Biochemist: What surface does this minibinder cover on dihydropteroate synthase from Hyphomicrobiales?

The target sequence is MATKRWMLAHGRHLDLGEKALVMGVLNVTPDSFSDGGLFGTTQSALAQARLMVGQGATIIDVGGESTRPGAESVTAAEEQRRVLPVIEALAAEGSCLISIDTYREETARLAVAAGAHIVNDVWGVQREPDIARLAAETGAGLVIMHTGREREKLSDVIADQSQFLGRSLEIAEASGVELERIVLDPGFGFAKDPDENLDLMARFEELHGFGLPLLVGTSRKRFIGHVTGRDADQRDMGTAATSVILRLKGAALFRVHNVAVNMDALAFADAMLAREGRQASISR

The starting binder is MDYRGMSEEELQRLFMEAAARLSAEDRRELKEILKNNMHFKIPPKLFGRLWLRRTEKFLREHGDGGDDGDDGLDDDDFDFARRRRR

Predicted starting complex, target first:
């Protein structure tokens, strides 16, 4: 029972807890890559994914629809057209684990069939609950994220985590999802103002009360800019600082845009944590 | 087994029976999980069902750990609803 082994689709697994693991963000959108149409966008996404793997990312999180507030929605068919060629190519290469960033059961089902190992749902399996059944049937790893969107939150940030994620866990259980397939994400930046995000960081260790591994995604988010005064493209140092802080508070997985910077920051945190474990053993 | 229809008392009994089948080392680990969750953040019955299933699966995969005597742990160490008695 000691090892936190995260069981994934296609017979894969990850051992969590001893070292921080990085999930690289891969947004497959045509807005910035239009000089080859869909094929050019796919090739640019694959090049970025390979770069992140070379920098040390264990997981590539592939998304075809922005989850930013106010972002335009896309159809399920368009989402699938964006993500499936990338997932198929990454699966064929076999150099990383693949996460599909979607709240749609159909997209998740097609992505896992195409080779994705993990379903990452920013709506905590509550928008399309059948996505939990899909995860159970395929054995996919399931990242369940807290969001405050489209609901009235409790005033205590941790109480709201308990309420929302508790409901998510009920849905996952009812769908047959095994405990060893679940990772929780507190949803930094999802309908939380800067003070709420900072309170969540300060009280992060309380979330270990769920007994499940924690994934954090603070990368480039607005609350970092609120603290540092930096624009989004200048927040990678602030992100790395939050990654180190949350690693010291027990986070296992880190969803980031700049893999290289966060790999270095987390390696340093882990080197210090290894010395703390050695000192505690010697002192006893 | 379908634990979802069971009372909290029935779950507690099954949970303690499963924990007793673990090795002393694994029982200490399970105790530490419960201790770190002193004020449980989710409903006690949900927490109990999730960790009972995990423990039963572990026992199926690795076999019983054997019981070679008292390891200093008692039934209160495995009471997943303890925070409710406050």
């Amino acid at each position: 029972m000691a090892t936190k082994r995260w069981m994934l689709a296609h017979g894969r697994h990850l051992d969590l807890g001893e070292k921080a693991l990085v999930m690289g963000v891969l947004n497959v959108t045509p807005d910035s890559f239009s000089d080859g149409g869909l094929f050019g966008t796919t090739q640019s996404a694959l090049a970025q994914a390979r770069l992140m793997v070379g920098q040390g990312a264990t997981i590539i999180d592939v998304g075809g629809e922005s989850t930013r507030p106010g972002a335009e929605s896309v159809t399920a068919a368009e989402e699938q057209r964006r993500v499936l060629p990338v997932i198929e190519a990454l699966a064929a290469e076999g150099s990383c684990l693949i996460s599909i960033d979607t709240y749609r059961e159909e997209t998740a089902r097609l992505a896992v069939a195409a080779g994705a190992h993990i379903v990452n749902d920013v709506w905590g399996v509550q928008r399309e609950p059948d996505i939990a059944r899909l995860a159970a049937e395929t054995g996919a790893g399931l990242v369940i994220m807290h969001t405050g969107r489209e609901r009235e939150k409790l005033s205590d940030v941790i109480a709201d985590q308990s309420q929302f994620l508790g409901r998510s866990l009920e849905i996952a259980e009812a769908s047959g999802v095994e405990l060893e397939r679940i990772v929780l994400d507190p949803g930094f930046g999802f309908a939380k103002d800067p003070d709420e995000n900072l309170d969540l960081m300060a009280r992060f260790e309380e979330l270990h009360g769920f007994g499940l591994p924690l994934l954090v995604g603070t990368s480039r988010k607005r609350f970092i800019g609120h603290v540092t005064g930096r624009d989004a493209d200048q927040r990678d140092m602030g992100t790395a600082a939050t990654s180190v802080i949350l690693r010291l508070k027990g986070a296992a997985l880190f969803r980031v845009h700049n893999v290289a910077v966060n790999m270095d920051a987390l390696a340093f945190a882990d080197a210090m944590l290894a010395r703390e474990g050695r000192q505690a053993s010697i002192s006893r | 087994m379908d634990y979802r229809g069971m009372s909290e008392e029935e779950l507690q009994r099954l949970f303690m029976e499963a924990a007793a089948r673990l090795s002393a080392e694994d029982r200490r680990e399970l105790k530490e999980i419960l201790k770190n969750n002193m004020h449980f953040k989710i409903p006690p019955k949900l927490f109990g069902r999730l960790w009972l299933r995990r423990t039963e699966k572990f026992l199926r995969e690795h076999g019983d750990g054997g019981d070679d005597g008292d390891d200093g742990l008692d039934d209160d160490d495995f009471d997943f609803a303890r925070r409710r008695r406050r």

Structural biologist: It covers the target's N-terminus and neighbouring helices, where Leu169, Leu179 and Phe210 offer hydrophobic surface beside acidic Glu173, Glu178 and Glu180. All the structures and outcomes we discuss are computed, not measured.

Biochemist: The starting binder is our reference, the best design so far. What do Arg4→His, Asn37→Ser and Phe47→Leu do to it?

Structural biologist: The variant underperforms badly in silico. In the reference, Arg4 rests against target Glu173 and Ala174, Asn37 hydrogen-bonds to the Gly209 backbone, and Phe47 grazes Gly209 and Phe210. The variant has no reliable placement, so its contacts are unknown.

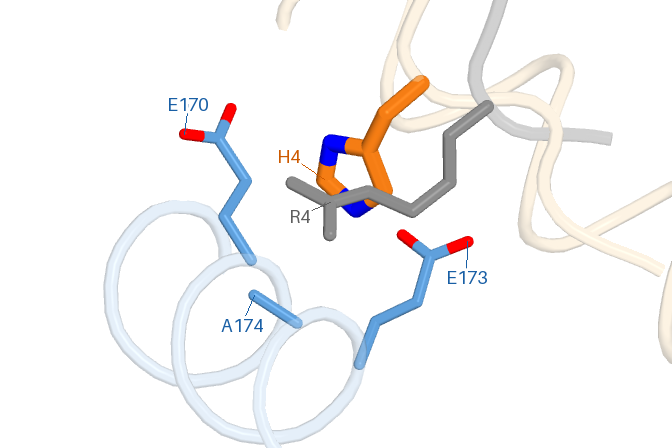
Arg4→His near target Glu170, Glu173 and Ala174, with the old side chain gray, the new one orange and target residues blue. Throughout, dashed lines are the polar contacts of just the one model drawn; the text follows the consensus of the predictions, so the two can differ.

Biochemist: And Arg4→Ile with Leu46→Ile?

Structural biologist: That pair also falls far below the reference, without a dependable pose. Leu46, in the binder's third helix, normally lies on target Leu169 and Glu170. Isoleucine branches nearer the backbone and may fit differently, while at position 4 it removes a positive charge beside an acidic patch.

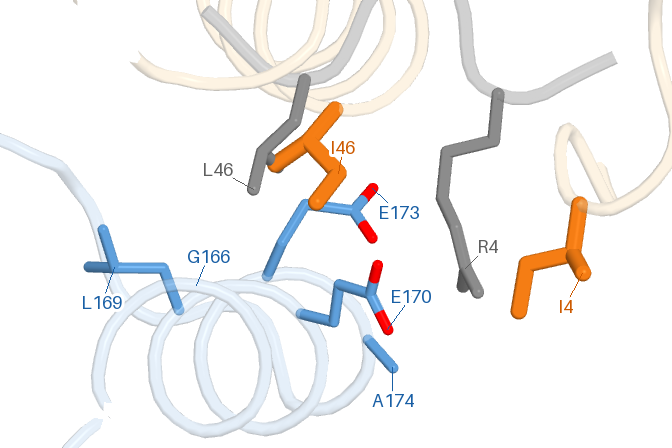
Leu46→Ile and Arg4→Ile with target Leu169, Glu170, Glu173 and Ala174.

Biochemist: What about Arg54→Glu, Lys57→Trp and Phe58→Ile, all in that helix?

Structural biologist: They underperform by a wide margin. Arg54 forms a salt bridge with target Glu180, Lys57 with Glu178 and Glu180, and Phe58 touches Met1. No clear pose remains; perhaps removing both positive charges and adding an acid makes this patch repulsive.

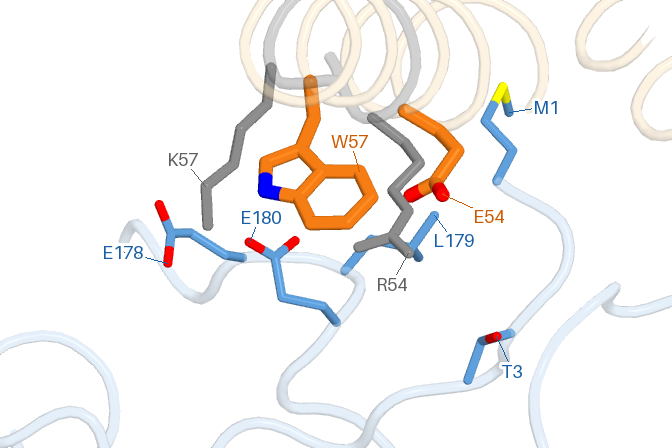
Lys57→Trp and Arg54→Glu, overlaid on the reference pose, near target Glu178, Leu179 and Glu180.

Biochemist: How do Arg4→Gln, Leu30→Pro and Arg54→Lys fare?

Structural biologist: Much worse than the reference, with an uncertain placement. Lysine keeps the charge that Arg54 presents to target Glu180, but Arg4 loses its own. Leu30 only brushes target Met1, yet proline could disrupt the binder's second helix.

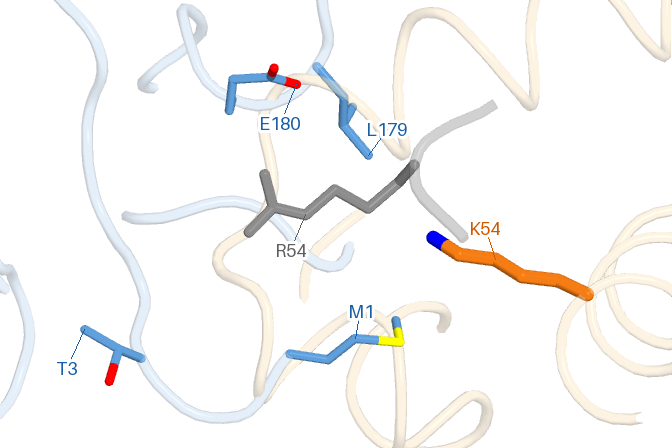
Arg54→Lys, overlaid on the reference pose, near target Leu179 and Glu180.

Biochemist: Next are Glu29→Arg, Arg49→Tyr and Lys57→Ile.

Structural biologist: In silico, these underperform heavily. Glu29 lies against target Met1 and Ala2, hydrogen-bonding to the latter's backbone, while Arg49 pairs with Glu173. Neither tyrosine nor isoleucine can replace the salt bridges of Arg49 and Lys57, which may be why no convincing pose emerges.

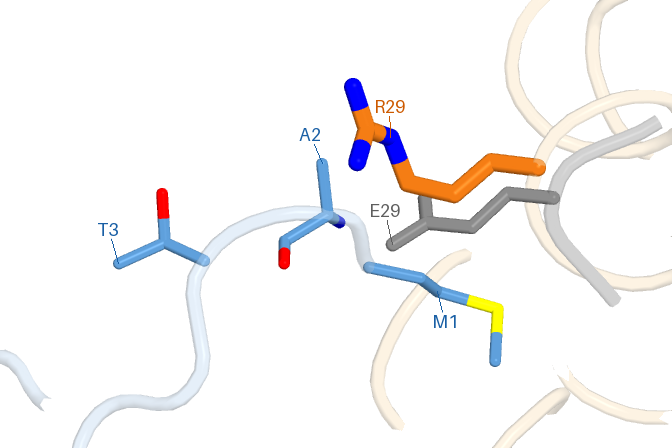
Glu29→Arg, overlaid on the reference pose, near target Met1, Ala2 and Thr3.

Biochemist: What comes of Arg4→Met, Lys41→Arg and Arg53→His?

Structural biologist: A large drop, again without a trustworthy pose. Loop residue Lys41 has only a glancing contact with target Ser162, whereas Arg53 forms a salt bridge with Glu173. Histidine is shorter and mostly neutral, so with Arg4 also gone, that glutamate may be poorly complemented.

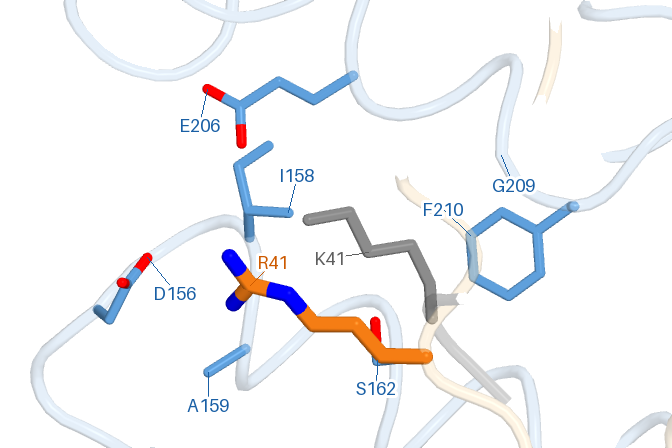
Lys41→Arg, overlaid on the reference pose, near target Ile158, Ser162 and Glu206.

Biochemist: And Leu46→His, Leu50→Phe and Arg54→His?

Structural biologist: This set underperforms severely, and its position on the target is unresolved. In the reference, Leu46 covers target Leu169, while Leu50 and Arg54 meet Leu179. Rigid rings may suit that surface poorly, though no single mutation can be blamed.

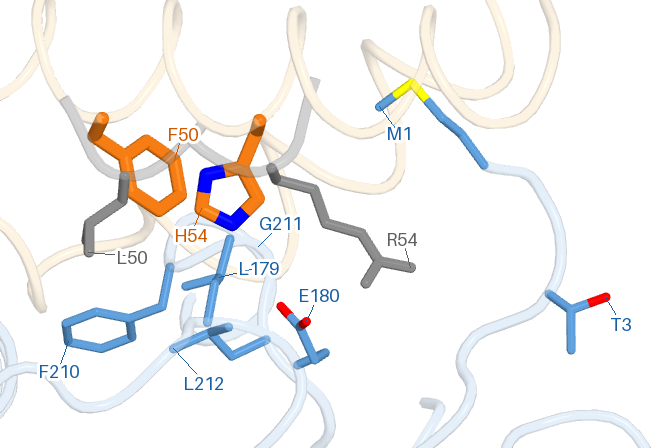
Arg54→His and Leu50→Phe, overlaid on the reference pose, near target Leu179, Glu180 and Phe210.

Biochemist: What happens with Ser7→Thr and Gly48→Leu?

Structural biologist: They outperform the reference in silico and are carried forward. Neither position makes lasting contact with the target, before or after, although binder Leu46 now reaches target Glu173. The contacts offer little explanation. Replacing flexible glycine with leucine might steady the third helix.

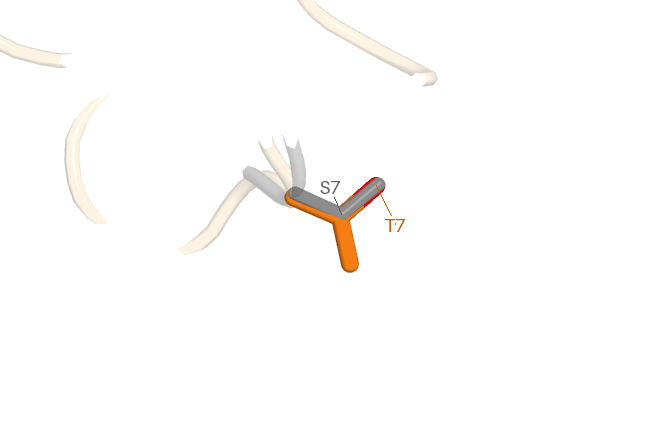
Ser7→Thr, with no target residue close enough to be drawn.

Biochemist: On that background, what of Asn37→Ala, Arg54→Gln and Phe58→Val?

Structural biologist: The trio outperforms the reference and replaces it. Ala37 gives up the hydrogen bond to target Gly209, and Val58 still touches Met1. Arg54, which lies on Met1 and Leu179 going into this trial, becomes a glutamine that contacts Leu179 and hydrogen-bonds to Glu180, so a charge there is evidently not essential.

Elsewhere, binder Trp51 leaves target Met1 but gains a hydrogen bond to the Phe210 backbone. Leu50 reaches target Leu169, and Leu46 trades Glu173 for Gly166. The helix may be seated better overall.

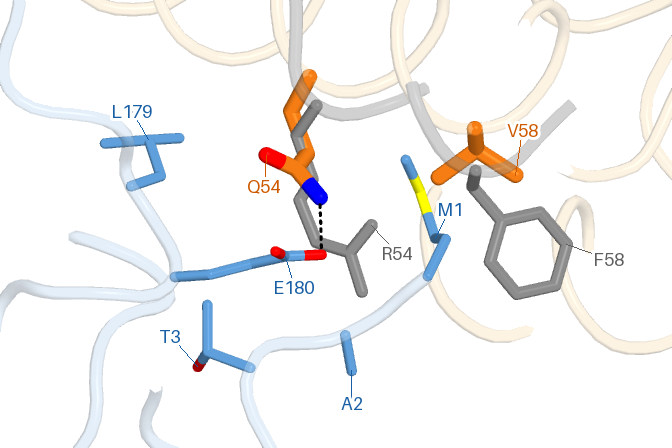
Arg54→Gln and Phe58→Val near target Met1, Leu179 and Glu180.

Biochemist: Then Phe40→Gln, Arg53→Asn and Val58→Arg?

Structural biologist: These underperform markedly. Phe40, in a binder loop, spreads across target Ile158, Ser162, Glu206, Leu207, Gly209 and Phe210. Glutamine covers less of that patch, although it hydrogen-bonds to Ser162 and the Gly209 backbone. Asn53 loses the salt bridge to Glu173, Arg58 no longer holds Met1, and binder Lys41 loses its backbone hydrogen bond to Ser162. The new polar contacts apparently cannot offset these losses.

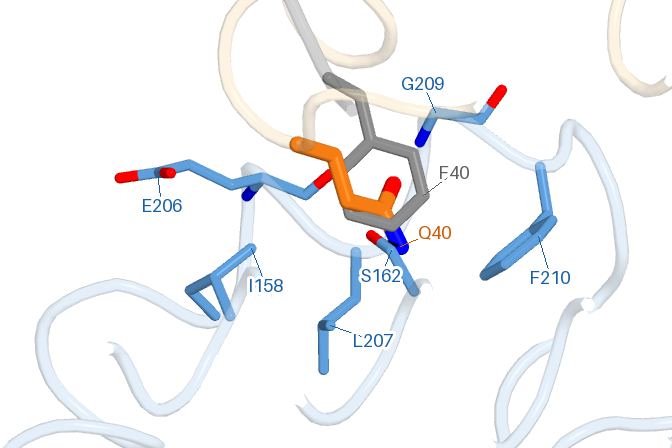
Phe40→Gln among target Ile158, Ser162, Gly209 and Phe210.

Biochemist: How about Asp26→Asn, Leu30→Ile and Lys41→Asp?

Structural biologist: This variant outperforms in silico and becomes the reference. Asn26 keeps the hydrogen bond to the target's Met1 backbone, while Ile30 eases away from Met1 and binder Trp51 returns to it. Arg4 loses its packing against target Glu173. Position 41 bonds to target Ser162 through its backbone, which may be why it tolerates a charge reversal. These small shifts do not clearly explain the gain.

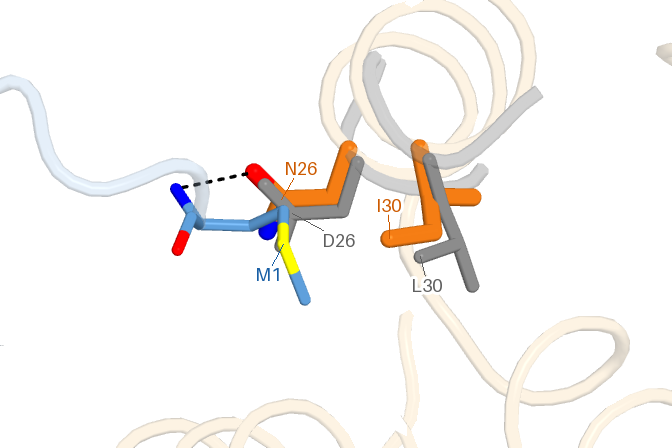
Asp26→Asn and Leu30→Ile beside target Met1.

Biochemist: What do Ile30→Leu, Ile42→Pro and Phe47→Val give?

Structural biologist: A variant that underperforms sharply and cannot be placed reliably. Leu30, beside target Met1, is already present in earlier well-placed designs, so suspicion falls on the others. Proline could distort the loop where Ile42 meets target Phe210, and valine removes a ring that skims Gly209 and Phe210.

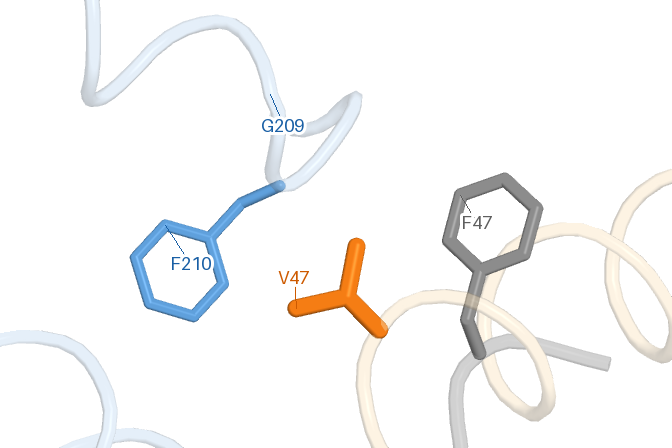
Phe47→Val near target Gly209 and Phe210.

Biochemist: And Glu29→Asp, Ile42→Val and Gly72→Ile?

Structural biologist: Together they outperform the reference, and all are kept. The shorter Asp29 retains the contact with target Met1 and the salt bridge to Lys4, but drops a hydrogen bond to the Met1 backbone. Val42 still meets Phe210, binder Phe40 loses target Leu207, and position 72 stays clear of the interface. The contacts leave this improvement unexplained.

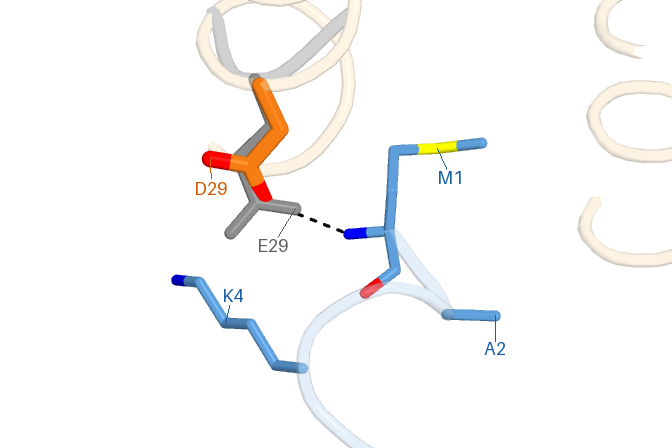
Glu29→Asp near target Met1, Ala2 and Lys4.

Biochemist: What about Trp51→Val, Arg53→Asn and Gln54→Asn?

Structural biologist: They underperform greatly in silico, leaving no credible pose. Trp51 spans target Met1, Leu179 and Gly211 and hydrogen-bonds to the Phe210 backbone; valine has neither the bulk nor the side-chain donor. The asparagines may also be too short to reach target Glu173 and Glu180 as Arg53 and Gln54 do.

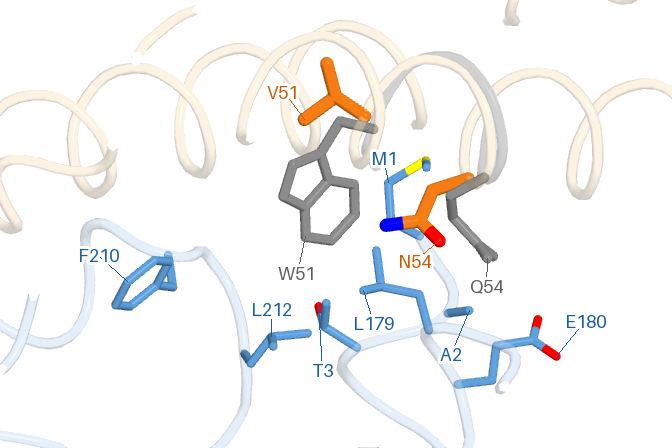
Trp51→Val and Gln54→Asn, overlaid on the reference pose, near target Met1, Leu179, Glu180 and Phe210.

Biochemist: Which design is best overall?

Structural biologist: The reference completed by Glu29→Asp, Ile42→Val and Gly72→Ile. It far outperforms the start in silico, with a confidently predicted interface.

Its sequence is MDYRGMTEEELQRLFMEAAARLSAENRRDIKEILKNAMHFDVPPKLFLRLWLRQTEKVLREHGDGGDDGDDILDDDDFDFARRRRR

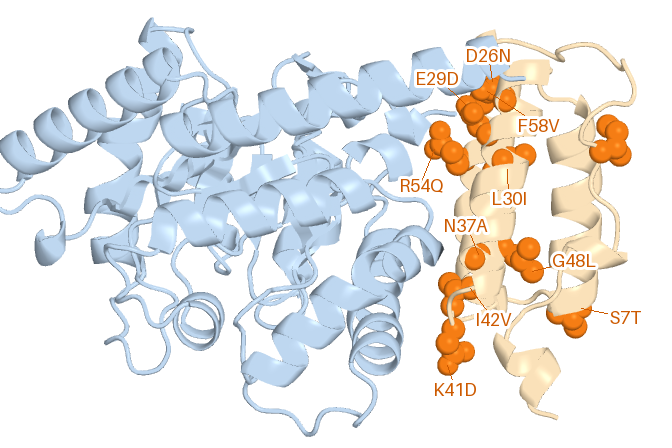
The final complex, with the target pale blue, the binder pale orange and side chains that differ from the start as orange spheres.

Biochemist: So what does this target want from a binder?

Structural biologist: The predictions favor a hydrophobic centre: an aromatic Phe40 over target Ile158 and Phe210, an aliphatic residue at 42, Leu46 and Leu50 on target Leu169, and a bulky, hydrogen-bonding Trp51 between Leu179 and Phe210. Around it, they favor binder arginines at 4, 49 and 53 facing target Glu173, Gln54 and Lys57 facing Glu180, and acids at 25 and 29 facing Lys4.

They disfavor combinations that shrink the aromatics, strip positive charge from around Glu173, or put proline at binder positions 30 or 42. Since every trial changes several residues, these preferences remain inferences about predicted binding.